A phenylalanine in a loop at the very end of the chain was the most distinctive residue of this site, offering an aromatic ring beside a stretch of accessible backbone. The target was a Sel1 repeat family protein from Gammaproteobacteria, possibly just one domain of it, and the binder was a 73-residue minibinder. Every structure and binding effect described here was computed, and nothing was measured.

Target sequence: MSAADEMTLRSGVNAFESKQFATAMQLLSPLAEQGNAEAQYRVAIMHQNGLIGSADLQRAATMMQRAADQNHPLAQHGIGFMYMEGEGVRQDITQAIEWFEKAATQGLTGSLTTLGMIYQEGKGVPIDEAKAKAYYQQAGFEM

Starting binder: MKTLREVLEELIEEMEEEGFDVDDLLDKTESKVRKKVKNPRLTAKITDYLLNKGYLPEMDIDEAVEEIEKALR

Folding the sequences together gives this model.
Amino acid sequence: MSAADEMTLRSGVNAFESKQFATAMQLLSPLAEQGNAEAQYRVAIMHQNGLIGSADLQRAATMMQRAADQNHPLAQHGIGFMYMEGEGVRQDITQAIEWFEKAATQGLTGSLTTLGMIYQEGKGVPIDEAKAKAYYQQAGFEM
Amino acid sequence: MKTLREVLEELIEEMEEEGFDVDDLLDKTESKVRKKVKNPRLTAKITDYLLNKGYLPEMDIDEAVEEIEKALR
């Protein structure tokens, strides 16, 4: 990534964090199209929530998936969530679990907690209290 | 036991006091929720909401409560 691209990314992230979403999209969208995972994740969030207009769940899922394929842990959790709820993709709990497990291996304890919930509720899988407990314990809950 | 609204209000207050920093939200979200809630299932629902919608320009607490409670069903 060039020095100019690094400065553009930093500016786009700063705009996003300052809730200047139109500016953030203008700066981050070209970087996202070029494959920058951080830009892809934030562009996905902006499409998912309609932060620069109407929500576009299909575009959000496309960008979230691209970032997740590059091992961005919050994007891996994000695409897992989208598969779990059927947002912008056809609902698929098997895919959701696989993505949550990938994010969890990178230390994102929120994915472990969500996995625990999936098995506790039997969300698209049979209820499995032992698996639920194991995931919750890995996340840090005292069980 | 705190209500869901009270938990969200406290989380917003904490983020405002620390500065509204996306890195804190991204790195610490589940841990902050877990410390306030203790219930794993509720922690998951709140954490998923915050990770996917918590960067909005203004969090509508009524909407957040409604969406999270709907997800608990």
């Amino acid at each position: 990534m060039s020095a100019a691209d690094e400065m553009t990314l930093r500016s786009g992230v700063n705009a996003f964090e300052s809730k200047q979403f139109a500016t953030a999209m203008q700066l981050l969208s070209p970087l996202a199209e070029q494959g920058n995972a951080e830009a892809q994740y934030r562009v996905a969030i902006m499409h998912q929530n309609g932060l620069i207009g109407s929500a576009d769940l299909q575009r959000a899922a496309t960008m979230m998936q691209r970032a997740a394929d590059q091992n961005h842990p919050l994007a891996q959790h994000g695409i897992g969530f989208m598969y779990m709820e059927g947002e912008g993709v056809r609902q698929d709990i098997t895919q959701a679990i696989e993505w949550f497990e990938k994010a969890a291996t990178q230390g994102l304890t929120g994915s472990l907690t969500t996995l625990g919930m999936i098995y506790q509720e039997g969300k698209g899988v049979p209820i499995d209290e032992a698996k639920a407990k194991a995931y919750y314990q890995q996340a840090g809950f005292e069980m | 036991m705190k209500t869901l609204r009270e938990v969200l209000e406290e989380l917003i207050e904490e983020m405002e006091e620390e500065g509204f920093d996306v890195d804190d939200l991204l790195d610490k979200t589940e841990s902050k929720v877990r410390k306030k809630v203790k219930n794993p299932r509720l922690t998951a629902k709140i954490t998923d909401y915050l990770l996917n919608k918590g960067y909005l320009p203004e969090m509508d607490i009524d909407e957040a409560v409604e969406e999270i409670e709907k997800a608990l069903r």

That phenylalanine was the target's Phe141. The binder lay across the site with its second and third helices and neighboring loops, reaching from Phe141 to the target's Phe16. Each round mutated the binder and compared the result with the best design so far.

The first round put threonine in place of Arg34 and arginine in place of Lys38, and the design ranked far lower. Arg34, in the second helix, had hydrogen-bonded to the backbone of the target's Ala139 and rested against Phe141, which the loop residue Lys38 only grazed. The variant had no reliable pose. Threonine was probably too short to replace arginine, though the two mutations could not be separated.

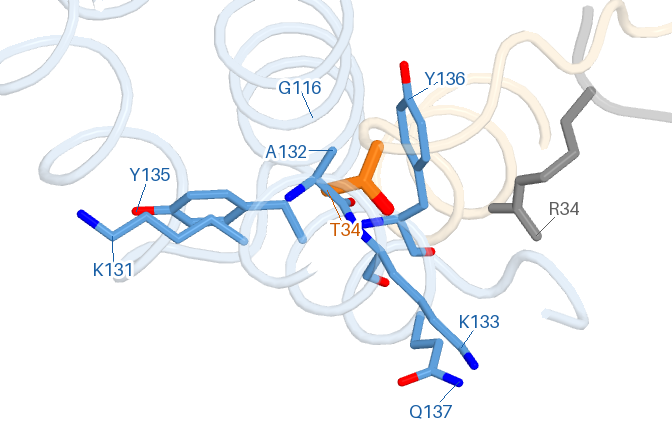
Threonine in place of Arg34, with the variant laid onto the earlier pose near the target's Tyr135, Tyr136 and Gln137; the old side chain is gray, the new one orange and target residues blue. Dashes in these pictures mark polar contacts in a single prediction; a bond that most other predictions lack is treated as absent in the text.

With lysine in place of Glu30 and tyrosine in place of Arg41, predicted binding was much weaker. Glu30, in the second helix, had hydrogen-bonded to the target's Thr109 and Thr113, while Arg41, in the third, had formed a salt bridge with its Glu121. No convincing binding mode remained. Either the charge reversal or the loss of the ion pair could have been responsible.

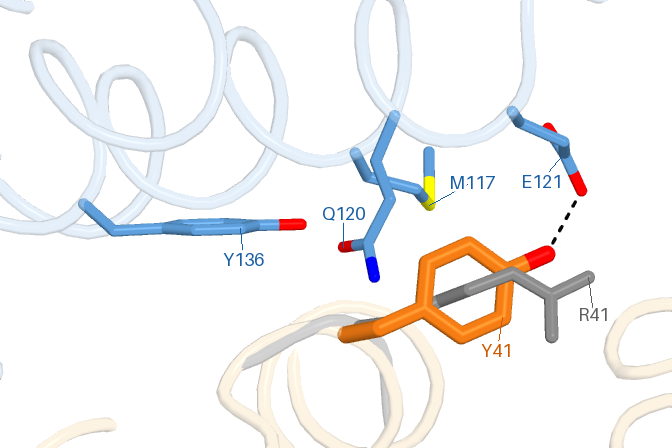
Tyrosine in place of Arg41, with the target's Met117, Gln120, Glu121 and Tyr136.

Leucine in place of Lys38, on its own, lowered computed binding. The complex again could not be placed with confidence. Since the lysine had hardly reached the target's Phe141, its contacts did not explain the drop.

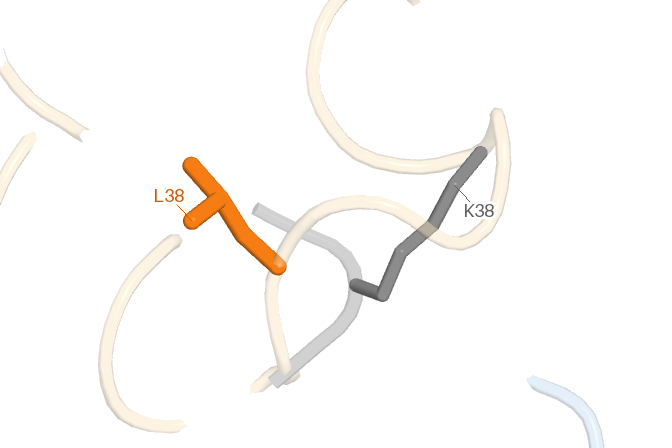
Leucine in place of Lys38, with no target residue near enough to draw.

Next came valine in place of Leu51, which ranked higher. This third-helix leucine had brushed the target's Ile45 and His77, and valine brushed only Ile45. Elsewhere, the binder's Lys53 gained a salt bridge with the target's Glu87. The smaller side chain may have let the helix settle differently. This became the best design so far.

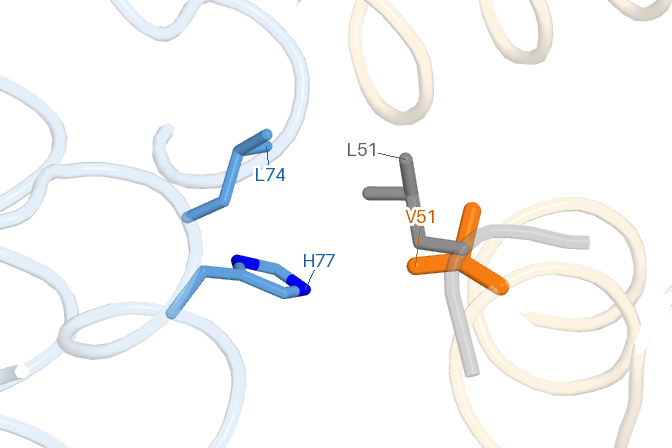
Valine in place of Leu51, with the target's Leu74 and His77.

Serine in place of Glu30, together with isoleucine in place of Asn52, weakened predicted binding. Serine lost the glutamate's hydrogen bond to the target's Thr113 and kept only faint contact there and at Gly110. Isoleucine, in the third helix, still lay against the target's Phe81 and added a backbone hydrogen bond to Asn49. The cost could not be assigned to either mutation.

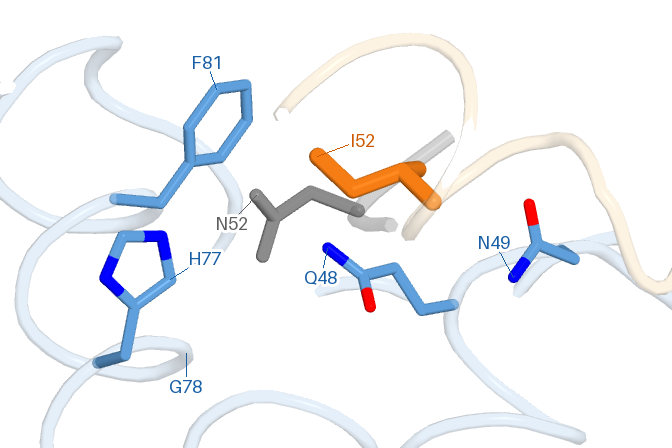
Isoleucine in place of Asn52, with the target's Gln48, Asn49, His77 and Phe81.

Computed binding went down with tyrosine in place of Leu26. This second-helix position sat against the target's Leu74, His77, Leu108 and Gly110, and tyrosine kept them all while adding a hydrogen bond to His77. However, the binder's Val22 traded the target's Tyr41 for Glu17, and the Lys53 salt bridge disappeared. The larger ring may have nudged its neighbors out of position.

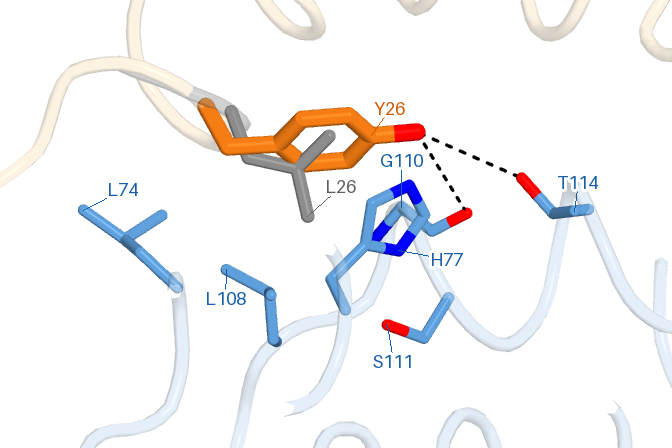
Tyrosine in place of Leu26, with the target's Leu74, His77, Leu108 and Gly110.

A design with tyrosine in place of Pro40 ranked far lower. Proline, at the start of the third helix, had nestled against the target's Tyr136 and Phe141, and without it no dependable pose emerged. A compact, rigid ring suits both a helix start and an aromatic surface, and tyrosine was plausibly too bulky.

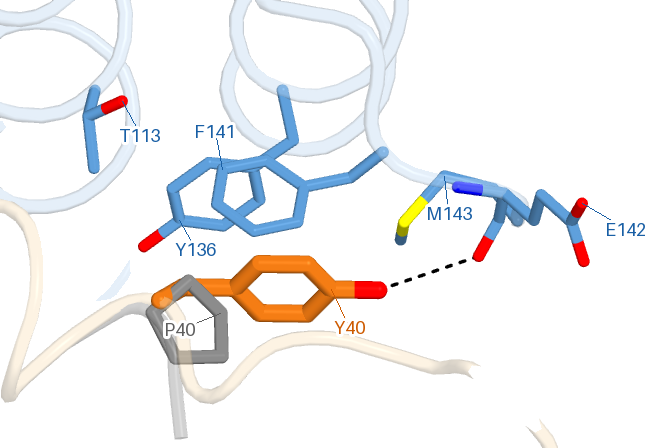
Tyrosine in place of Pro40, with the target's Thr113, Tyr136, Phe141 and Met143.

Proline in place of Asp23 left predicted binding about the same. A salt bridge with the target's Arg42 gave way to a light touch on Leu74. Proline is often tolerated in a helix's first turn, as here, and the ion pair apparently contributed little. Asp23 stayed.

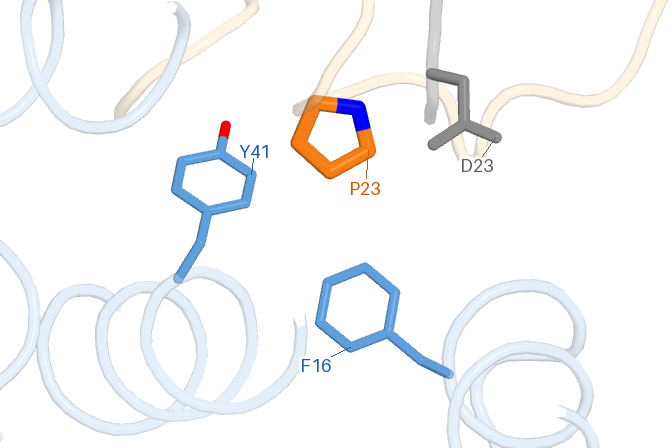
Proline in place of Asp23, with the old binder laid onto the new pose near the target's Phe16 and Tyr41.

Putting alanine in place of Lys45 brought computed binding down. From the third helix, lysine had lain along the target's Met117 and paired with Glu121, despite the like charge of the target's Lys123 nearby. Alanine lost the salt bridge and scarcely reached Met117, and the binder's Tyr55 also came off the target's Phe16. Both the lysine's hydrocarbon stem and its charged tip were probably useful.

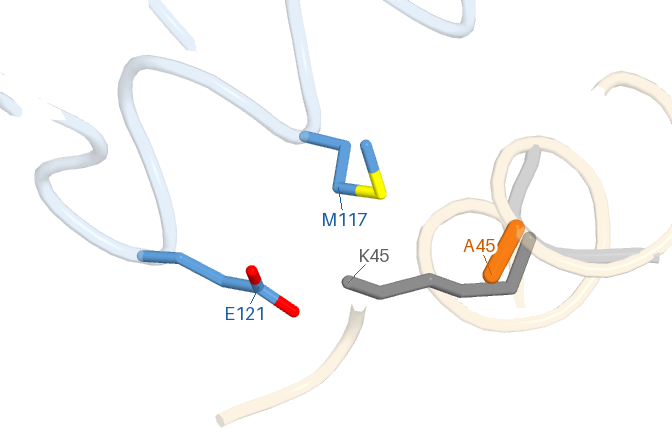
Alanine in place of Lys45, with the target's Met117 and Glu121.

Valine in place of Gly54 made predicted binding stronger. Glycine, at the end of the third helix, had no lasting target contact, whereas valine's backbone hydrogen-bonded to the target's Lys19. The binder's Arg34 also gained a bond to the backbone of the target's Gly140, although the Lys53 salt bridge was lost. Since the new side chain had no target contact of its own, it may have helped by restraining a flexible backbone. The mutation was carried forward.

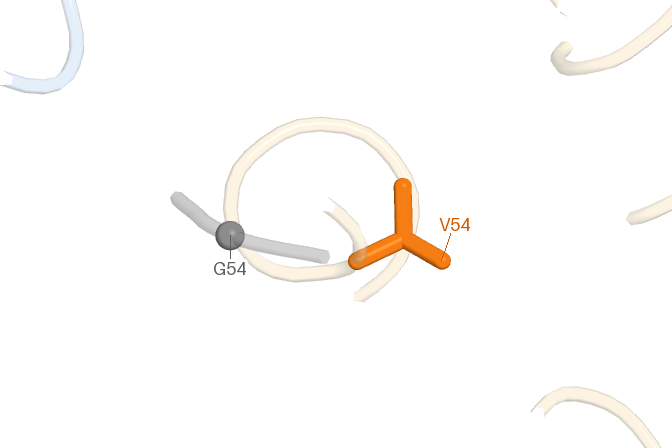
Valine in place of Gly54, with the old binder laid onto the new pose and no target residue close enough to show.

Valine in place of Glu30 and lysine in place of Arg34 together raised computed binding. Valine gave up the hydrogen bond to the target's Thr113 and only skimmed that residue and Gly110. Lysine preserved the bonds to the backbone of the target's Ala139 and Gly140, along with the contact with Phe141, while the binder's Leu26 gained packing against the target's Leu74. The glutamate's bond was evidently dispensable in this setting, but neither mutation could be credited alone. Both entered the best design so far.

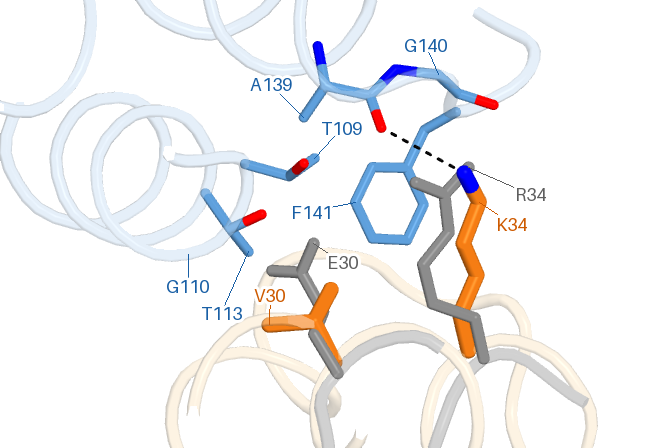
Lysine in place of Arg34 and valine in place of Glu30, with the target's Thr109, Gly110, Thr113, Ala139, Gly140 and Phe141.

The round with arginine in place of Asp27 and leucine in place of Arg41 gave much weaker predicted binding. Asp27, in the second helix, had hydrogen-bonded to the backbone of the target's Thr109 and Gly110; arginine merely leaned on Leu108. Leucine contacted the target's Met117, Gln120 and Glu121 but could form no salt bridge. A carboxylate is a natural partner for backbone NH groups, as arginine is for glutamate, so either loss could have mattered.

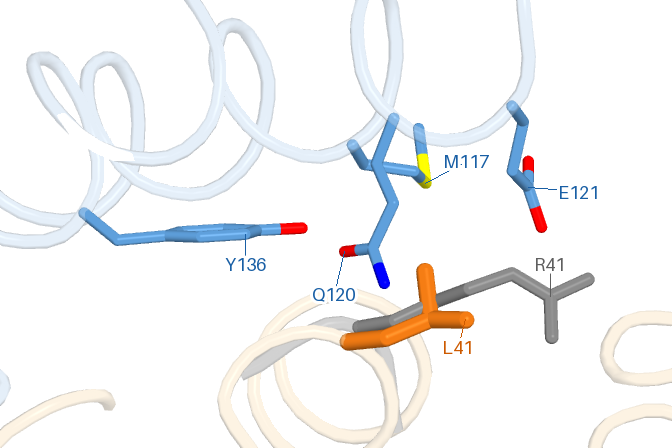
Leucine in place of Arg41, with the target's Met117, Gln120, Glu121 and Tyr136.

Glutamate in place of Lys34 sent computed binding sharply down. It still touched the target's Phe141, but the hydrogen bonds to Ala139 and Gly140 vanished. This suggested that the position needed a positive donor for backbone carbonyls, which a carboxylate would repel.

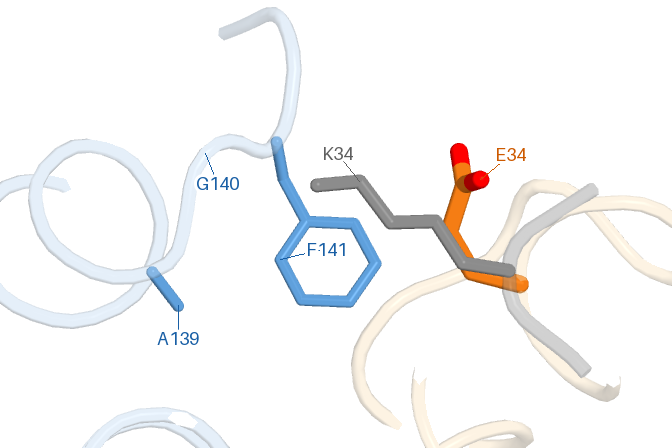
Glutamate in place of Lys34, with the target's Ala139, Gly140 and Phe141.

With leucine in place of Phe20 and alanine in place of Val30, the design ranked lower. In the loop before the second helix, leucine kept the target's Phe16 but exchanged Lys19 for Glu17. Alanine lost the slight contact with the target's Thr113. Both side chains were smaller, and reduced coverage at either position might explain the result.

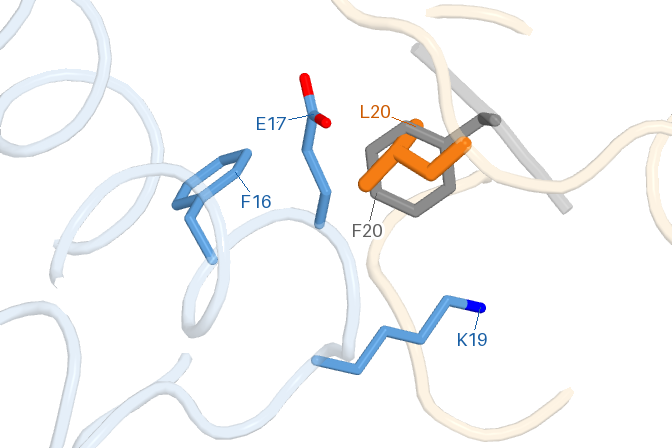
Leucine in place of Phe20, with the target's Phe16, Glu17 and Lys19.

Computed binding was essentially unchanged by leucine in place of Asp48. Both residues lay against the target's Phe81 from the third helix, though the variant lost the bond between the binder's Lys34 and the target's Ala139. Aspartate's initial hydrogen bonds to the target's His77 and Thr114 were already absent from the best design so far, perhaps leaving little to lose. Asp48 was retained.

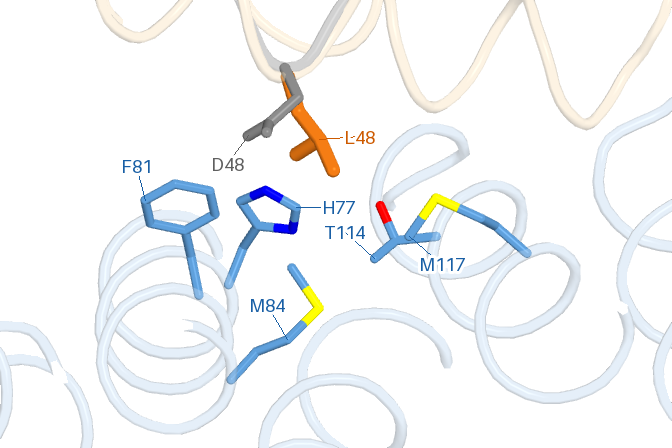
Leucine in place of Asp48, with the target's His77, Phe81, Thr114 and Met117.

Leucine in place of Thr43 ranked far lower. It kept this third-helix position's contact with the target's Phe141 and added Thr113. Yet the binder's Asp27 lost its packing against the target's Thr109 and its bond to Gly110, and the binder's Phe20 left the target's Phe16. The extra bulk may have acted as a wedge.

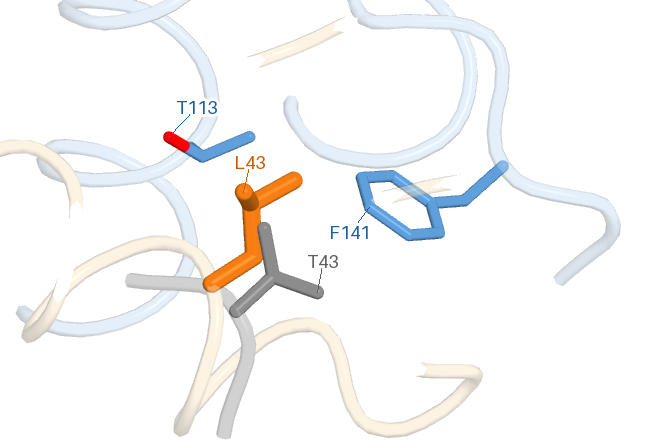
Leucine in place of Thr43, with the target's Thr113 and Phe141.

Predicted binding was far weaker with serine in place of Lys34. The pose shifted, and serine hydrogen-bonded to the target's Thr109, abandoning Ala139, Gly140 and Phe141. At the other end, the binder's Phe20 and Val22 both lost the target's Phe16. A short, neutral donor apparently could not stand in for lysine.

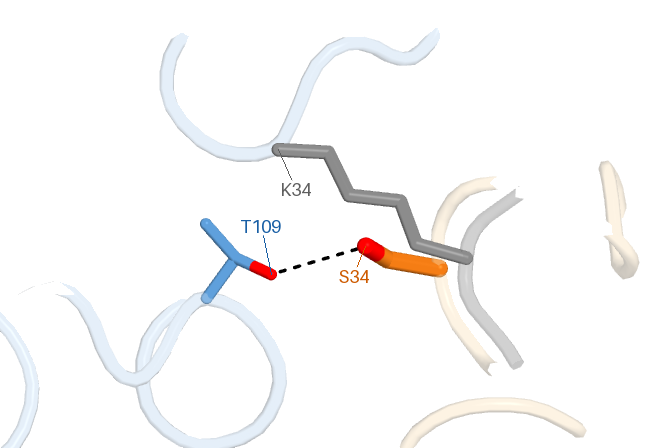
Serine in place of Lys34, with the old binder laid onto the new pose near the target's Thr109.

Leucine in place of Tyr55 reduced computed binding. From the loop after the third helix, tyrosine had covered the target's Phe16, Ile45 and Leu51, while leucine held no persistent contact. This hydrophobic patch seemed to need the ring's reach and breadth.

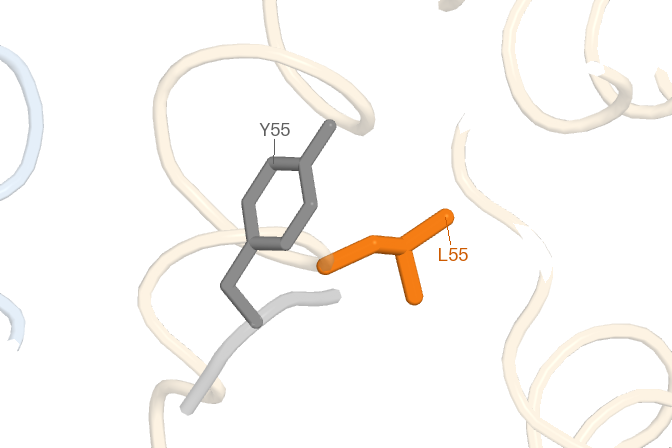
Leucine in place of Tyr55, with the old binder laid onto the new pose and no target residue within drawing range.

The overall best design carried valine in place of Glu30, Leu51 and Gly54, and lysine in place of Arg34. It ranked far higher than the start and had a confidently predicted interface.

Final binder: MKTLREVLEELIEEMEEEGFDVDDLLDKTVSKVKKKVKNPRLTAKITDYLVNKVYLPEMDIDEAVEEIEKALR

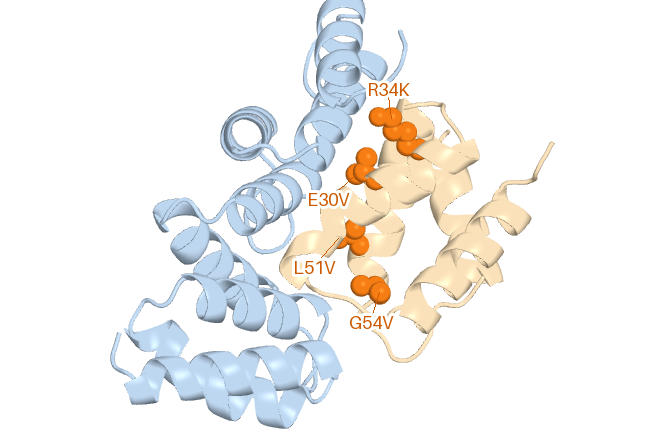
The whole final complex, with the target pale blue, the binder pale orange and side chains that differ from the start as orange spheres.

Around the target's Phe141, the predictions favored a long, positive side chain at binder position 34 to reach the backbone of Ala139 and Gly140, with compact residues at 40 and 43. The target's Met117 and Glu121 were well served by the binder's Lys45. They also favored keeping the binder's Arg41 against the target's Glu121 and its Asp27 against the Thr109 and Gly110 backbone, though those two were only changed in pairs. Around the target's Phe16, they favored the aromatic Tyr55 and possibly Phe20, supported by valines at binder positions 51 and 54, while positions 23 and 48 were tolerant.

The changes to avoid, by these predictions, were a short or acidic residue at binder position 34, leucine at 38, trimming 45 or 55, and extra bulk at 26, 40 or 43. A larger side chain could add a contact locally and still rank lower when contacts elsewhere came undone.